# A nanobody against an Alteromonadales DNA ligase

The target was a DNA ligase from Alteromonadales, possibly a single domain of it.

Target sequence: MKELACPSCQQIMTYQGKFVYQCAACEQGYQAQVHCDQCGDRLELLKACGAVDFFCNQCNEMKSKSSADYRLTPQ

Starting nanobody, numbered sequentially along the chain: QVQLQESGGGLVQAGGSLRLSCAASGGVSSLATMAWFRQAPGKAREFAAGIRLGSGSTDYEDSVKGRFTISRDNAKNTMYLQMNSLKPEDTAVYYCAAKVSVSTTGKWYEKYVDYWGKGTQVTVSS

Here is the predicted structure of the unmutated complex.
């Protein structure tokens, strides 16, 4: 998964699976939802050939993990 | 439930300044980010400025950078927008918005706002 910085302290968080991230410094977990950077719609997760890709149904195109907008909700 | 109340709007001449306030009440501990949106006559409501409540990190729409400053006072649960060097094109209803989430790009989309204020009118005369 893409490495994500903690929205509070900017340190790189630990990925814990199922789109859950943990900031050890802040002792705060986050649930990530992945959105299109162009239109804001929720991205569809596609699994193919051992790879995980993001697809924007509104834009009808694949989206990279690096450009996607991750919506982080504190847990 | 979170409730948002804007104040500080009014009529001002071009080149002038205004300070908007947005007081949050209710379940405010759930909020992660707040923002100002604005809606000019006949146009869609658009993002102007946003702030992460935890870190204080800010984001601005290009047309307001350097003129508007978003800030917050955690003790009062109030967000502010200092608007300087106002132009007639800044005329709009300004809305306070809040989310329980933080976006990694800093971008805001109207349909993913969790709470809206009722808006306050800002009118900049030439």
């Amino acid at each position: 998964m893409k490495e994500l910085a903690c929205p509070s302290c900017q340190q790189i968080m630990t990925y814990q699976g199922k789109f859950v991230y943990q900031c050890a410094a802040c002792e705060q977990g986050y649930q990530a939802q992945v959105h299109c950077d162009q239109c804001g719609d929720r991205l569809e997760l596609l699994k193919a050939c051992g790879a995980v890709d993001f697809f924007c149904n509104q834009c009808n195109e694949m989206k990279s993990k690096s450009s996607a907008d991750y919506r982080l909700t504190p847990q | 439930q979170v409730q948002l109340q804007e104040s500080g709007g009014g009529l001002v001449q071009a080149g002038g300044s205004l300070r908007l306030s947005c007081a949050a009440s209710g379940g405010v501990s759930s909020l992660a980010t707040m923002a100002w949106f604005r809606q000019a006559p006949g146009k869609a409501r658009e993002f102007a400025a946003g702030i992460r409540l935890g870190s204080g990190s800010t984001d601005y729409e290009d047309s307001v950078k350097g003129r508007f400053t978003i800030s917050r006072d955690n003790a009062k649960n109030t967000m502010y927008l200092q608007m300087n060097s106002l132009k007639p094109e800044d005329t709009a209803v300004y809305y306070c918005a809040a989310k329980v989430s933080v976006s990694t790009t800093g971008k805001w989309y109207e349909k993913y706002v969790d709470y809206w204020g009722k808006g306050t009118q800002v009118t900049v005369s030439s």

All structures and effects on binding were computed from models of the interface, and none was measured.

1. The first mutant combined S101→A and Y109→H in the binder's CDR3 loop. S101 had hydrogen-bonded to target R71 and rested against T73, while Y109 lay on target C39 and G40. The model indicated a much weaker interface than in the starting design, which remained the parent sequence. No reliable complex emerged, and either swap could have been responsible.

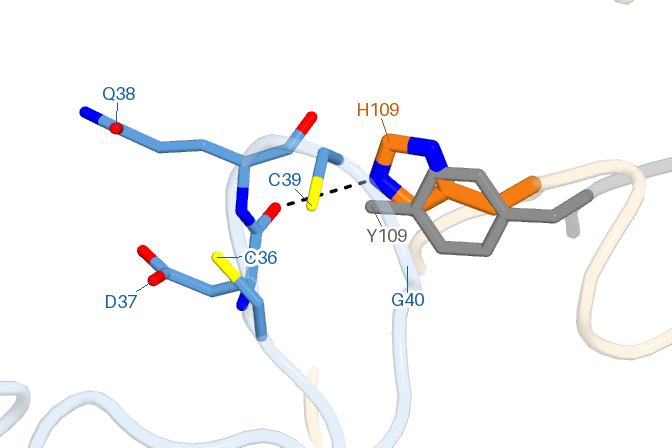
Binder Y109→H beside target C36 to G40, with the old side chain gray, the new one orange and target residues blue. Throughout, dashed lines are the polar contacts of just the one model drawn; the description keeps to bonds found in a majority of the models.

2. S103→T added a methyl group to a CDR3 serine that only grazed target D69, Y70 and R71. After the swap, predicted affinity was far lower. The threonine pressed against D69 and R71, and binder Y109 and Y112 gained contacts. These gains did not explain the loss, although a branched side chain may have strained the loop.

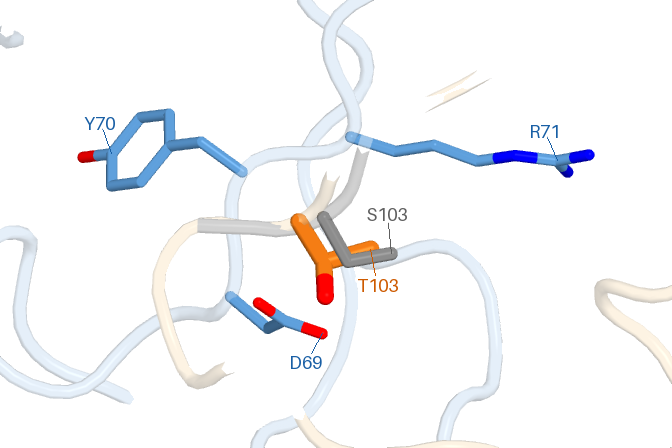
Binder S103→T beside target D69, Y70 and R71.

3. S101→P was paired with T104→V. Besides the serine's bond to target R71, this involved a CDR3 threonine that hydrogen-bonded to target D69 and Y70 and nestled against Y70 and L72. Were the binder to take on both, the expected result would be a large loss of binding. The model found no dependable arrangement. Proline constrains the backbone and valine lacks threonine's hydroxyl, so either might have disturbed the fit.

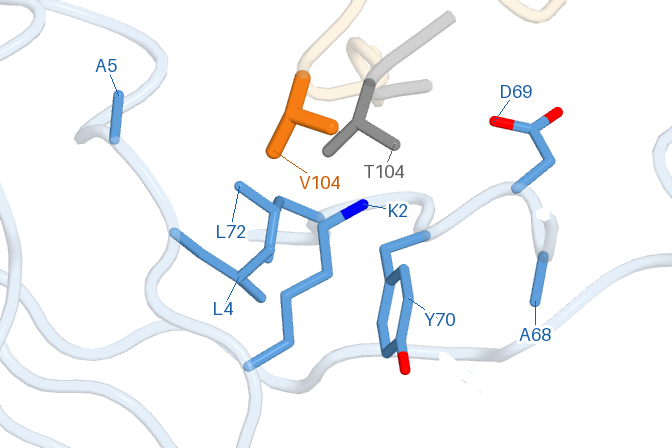
Binder T104→V near target L4, D69, Y70 and L72.

4. Y109→N and Y112→L replaced two CDR3 tyrosines, the first lying on target C39 and G40, the second on target H35 and R71. Carrying both, the binder was predicted to bind far worse than the parent sequence. Its placement became uncertain, perhaps because the smaller side chains covered less of the target.

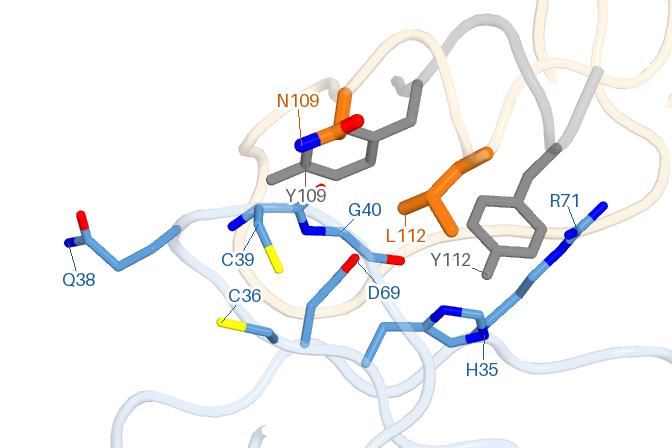
Binder Y109→N and Y112→L near target H35, C39, G40 and R71.

5. D114→H exchanged a CDR3 aspartate that formed a salt bridge with target R71. In this mutant, modelled recognition of the target was much poorer. The histidine made no lasting contact, and binder S101 lost its hydrogen bond to R71, though binder Y112 gained packing on target G40. Removing a negative charge beside the arginine was the likely cost.

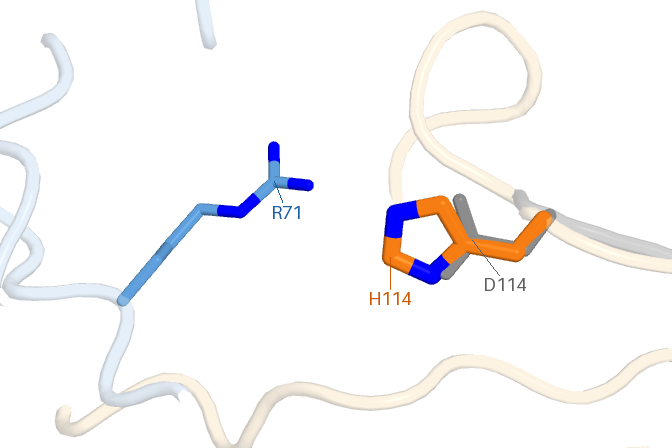
Binder D114→H and target R71.

6. Y112→V changed only the tyrosine resting on target H35 and R71. In terms of predicted binding, it was a long step backward from the parent sequence. No convincing complex formed. A flat ring can lie along histidine and arginine side chains, which the short, branched valine probably could not reach.

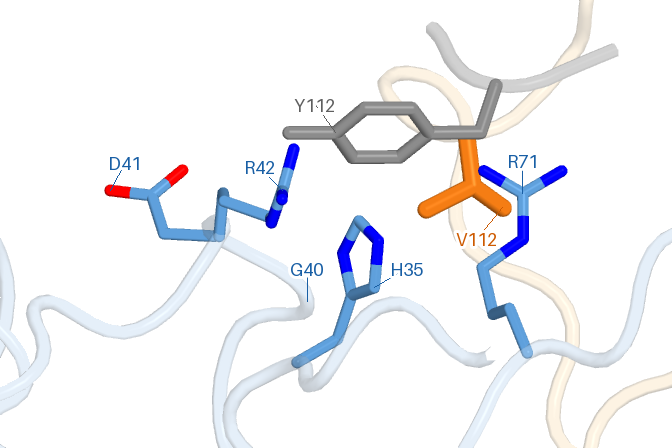
Binder Y112→V near target H35, G40 and R71.

7. Y109→N was next made alone, at the contact with target C39 and G40. The model reported a greatly weakened interface and could not place the binder reliably. Asparagine was thus enough to cause a loss by itself, possibly because it was too short to span this target loop.

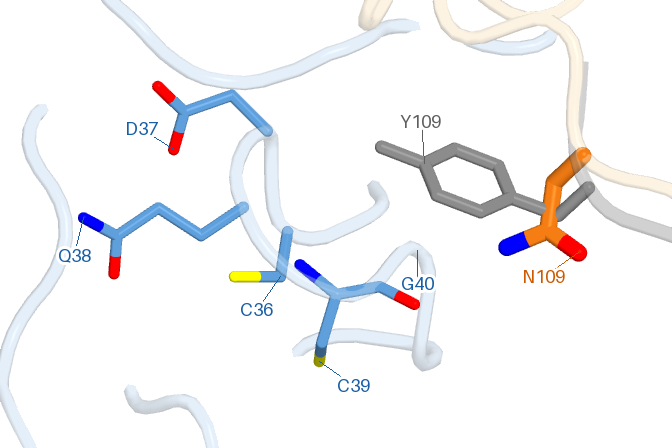
Binder Y109→N, laid onto the parent's pose, beside target C36 to G40.

8. Y109→M put a flexible, nonpolar chain in place of the same ring over target C39 and G40. After this swap, computed affinity was much lower, and the binding arrangement was unresolved. Hydrophobic bulk alone seemed insufficient beside a loop whose backbone offers hydrogen-bond partners.

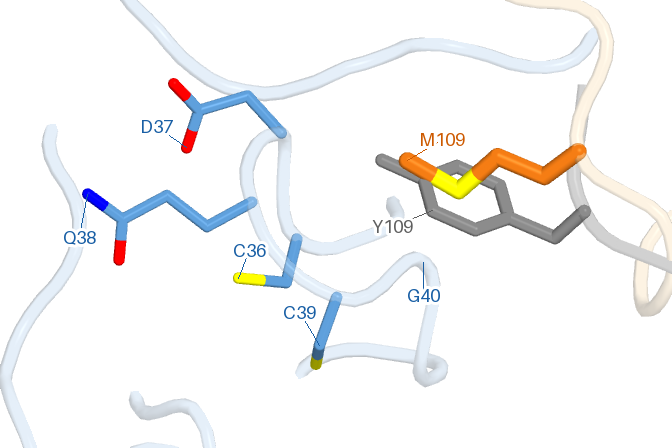
Binder Y109→M beside target C36 to G40.

9. Y109→M was combined with D114→Q, altering both the contact with target C39 and G40 and the salt bridge to target R71. The predicted result of adopting the pair was a severe loss of binding, with no trustworthy complex. Because methionine had already done this alone, the neutral glutamine's share was unknown.

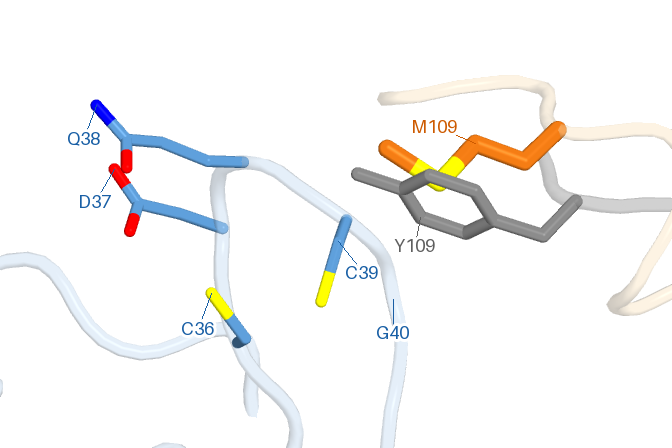
Binder Y109→M, from the double mutant, near target C39 and G40.

10. R52→S in CDR2 accompanied K107→R in CDR3. R52 had only brushed target P7 and Q10, and K107 had hydrogen-bonded to the backbone of target D37. With both swaps, the binder was expected to bind far worse than the parent sequence. It found no well-defined position, and these modest original contacts did not explain why.

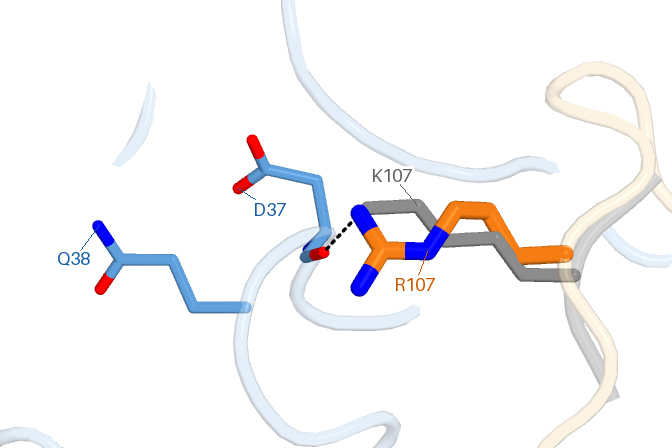
Binder K107→R beside target D37 and Q38.

11. T104→S and Y109→R changed the threonine held against target D69, Y70 and L72 and the tyrosine on target C39 and G40. Predicted recognition in this mutant was far poorer. The arginine hydrogen-bonded to the backbone of target D37 and Q38, while binder K107 lost its bond to D37. The serine kept its bonds to Y70 but lost the L72 packing and its side-chain bond to D69. The missing methyl group may have mattered, but the two swaps were not separated.

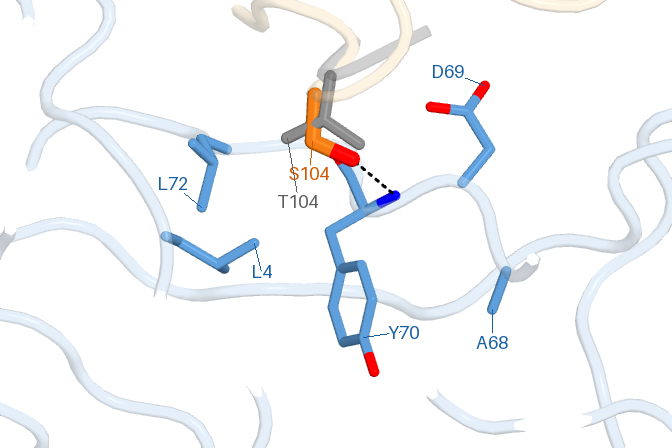
Binder T104→S near target D69, Y70 and L72.

12. T105→L replaced a CDR3 threonine that hydrogen-bonded to target D69 through both backbone and side chain. In terms of modelled binding, this was an improvement, and the mutant became the parent sequence. Leucine kept the backbone bond and packed against target A68 and D69. Binder S103 gained a hydrogen bond to D69, while binder S101 lost its bond to target R71. Broader nonpolar contact apparently outweighed the lost hydroxyl.

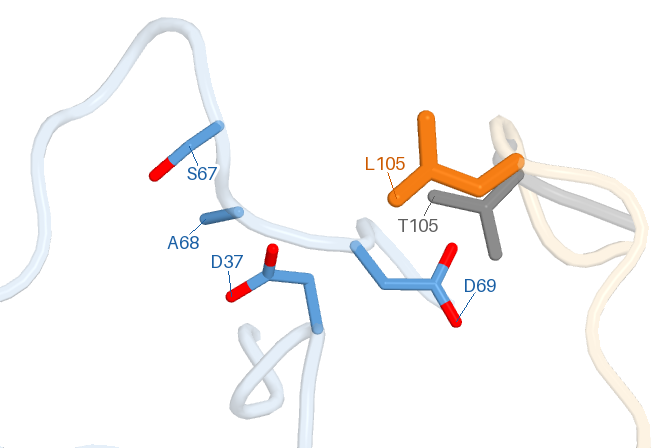
Binder T105→L near target D37, S67, A68 and D69.

13. L105→R introduced a positive charge where leucine lay on target A68 and D69. The model pointed to a far weaker interface, without a credible complex. Despite the acidic D69 nearby, the site seemed to prefer compact packing to a long, charged side chain.

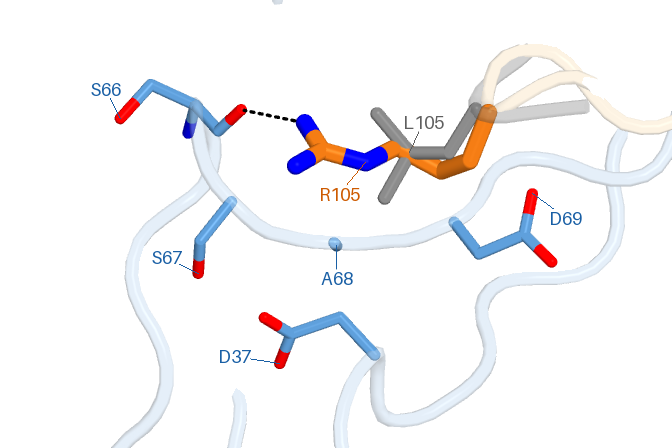
Binder L105→R near target D37, A68 and D69.

14. S101→D changed a serine that by now merely leaned on target R71. After the swap, predicted affinity was higher, and this mutant became the parent sequence. The aspartate formed a salt bridge with R71 and packed on target T73. Binder V100 also reached T73, and binder Y109 and K111 gained hydrogen bonds to the backbone of target Q38 and C39, respectively. Pairing opposite charges probably helped seat the whole loop.

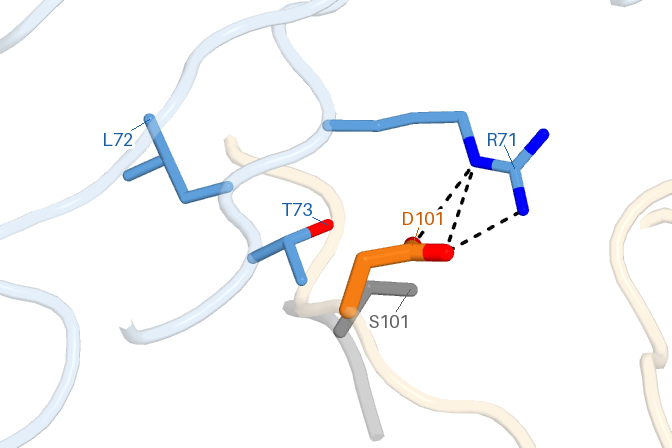
Binder S101→D beside target R71, L72 and T73.

15. S103→K replaced the serine now hydrogen-bonded to target D69. A binder taking on this lysine would be expected to lose much of its binding. No reliable pose was found. As with threonine, extra bulk may have been the difficulty, here compounded by a positive charge near target R71.

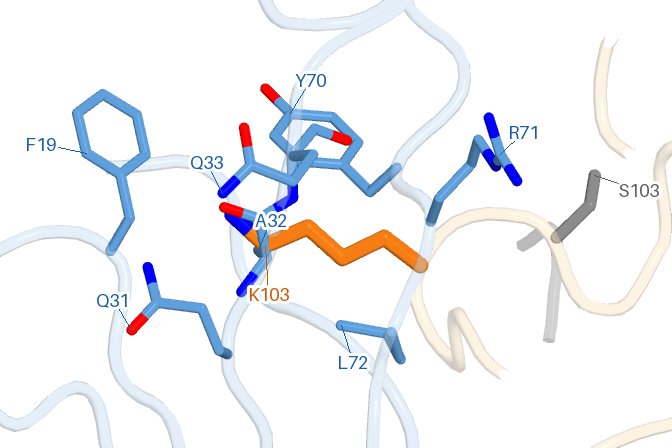
Binder S103→K, laid onto the parent's pose, near target Y70, R71 and L72.

16. S103→H was joined by Y112→F. Both original residues hydrogen-bonded to target D69, and the tyrosine also lay against target H35, G40 and R71. Carrying the pair, the binder was computed to bind far worse than the parent sequence, and its position was uncertain. Crowding at 103 or the missing hydroxyl at 112 could each have accounted for this.

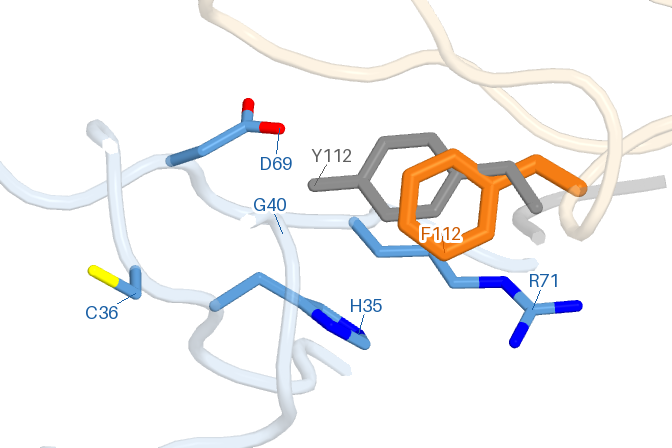
Binder Y112→F near target H35, G40, D69 and R71.

17. G54→L in CDR2 was combined with Y109→R. The glycine had scarcely met target S8, while the tyrosine lay on target C39 and G40 and hydrogen-bonded to the backbone of D37 and Q38. Predicted recognition was better, and both swaps entered the parent sequence. Leucine packed on target P7, S8 and Y30, and arginine reproduced the tyrosine's contacts. Binder S55 and K107 lost their hold on target S8 and D37, respectively. The new hydrophobic patch was a plausible source of the gain, though neither swap was tested alone.

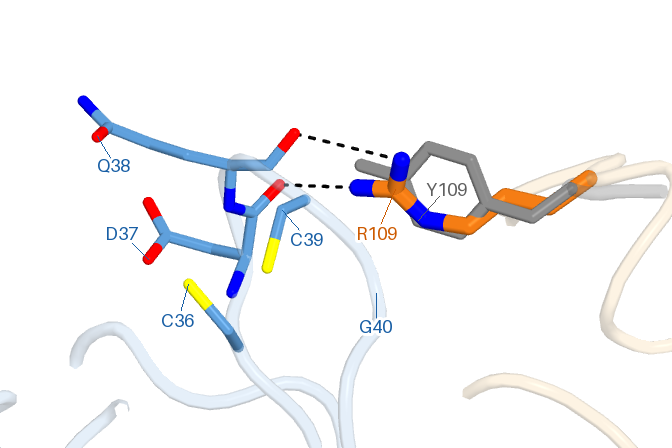
Binder Y109→R beside target C36 to G40.

18. S103→K and R109→N altered the serine bonded to target D69 and the arginine running along target D37 to G40. In terms of expected binding, this was a major step backward from the parent sequence. The complex was poorly defined, consistent with the losses that lysine and asparagine had each caused alone at these positions.

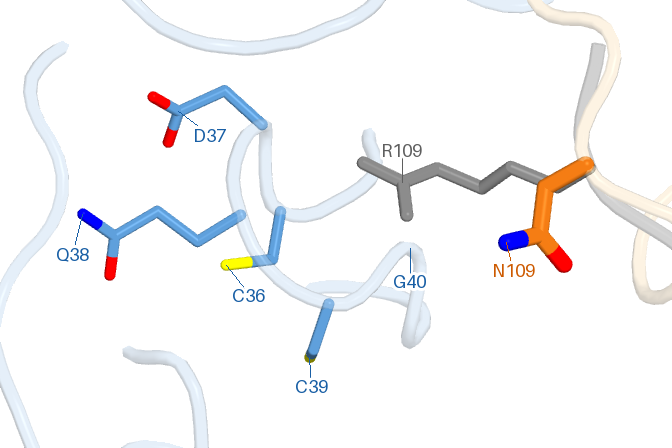
Binder R109→N, laid onto the parent's pose, beside target C36 to G40.

19. D101→E lengthened by one methylene the side chain that paired with target R71 and rested on T73. The model indicated a sharply weakened interface and gave no dependable pose. Since the charge was unchanged, the site probably required aspartate's shorter reach.

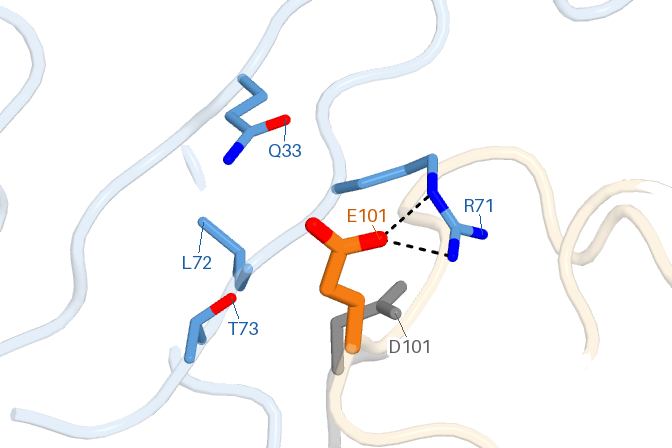
Binder D101→E near target R71, L72 and T73.

The best design was mutant 17, carrying G54→L, S101→D, T105→L and Y109→R. Its interface was modelled with confidence, and it was predicted to bind far better than the starting nanobody.

Final sequence: QVQLQESGGGLVQAGGSLRLSCAASGGVSSLATMAWFRQAPGKAREFAAGIRLLSGSTDYEDSVKGRFTISRDNAKNTMYLQMNSLKPEDTAVYYCAAKVDVSTLGKWREKYVDYWGKGTQVTVSS

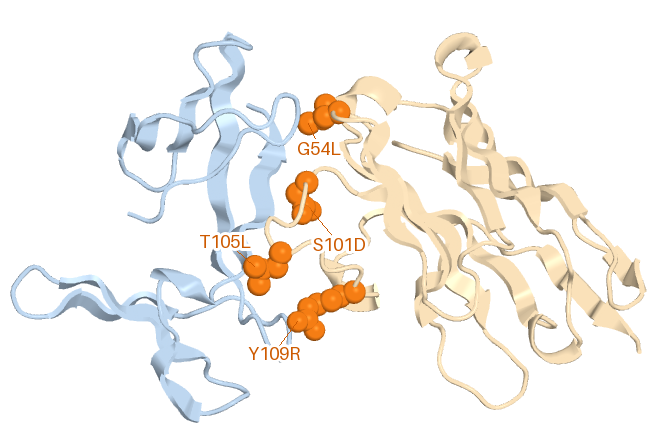
The final complex, with the target pale blue, the binder pale orange and the side chains that differ from the start as orange spheres.

The predictions favored a CDR3 loop running along the target strand from D69 to T73, held by backbone hydrogen bonds from binder V102 and T104. Along it they favored aspartate at binder 101 to pair with target R71, a small serine at 103 bonded to target D69, threonine at 104 against target Y70 and L72, and leucine at 105 over target A68. Binder Y112 covered target H35 and R71, and binder K111 paired with target D41. At binder 109, tyrosine or arginine suited the target's D37 to G40 loop, apparently by combining reach with hydrogen-bond donation. Leucine at binder 54, adopted together with that arginine, covered target P7, S8 and Y30.

The predictions disfavored glutamate at binder 101, larger residues at 103, arginine at 105, asparagine or methionine at 109, and valine at 112. They also argued against histidine in place of binder D114, although that aspartate's salt bridge was absent from the final interface.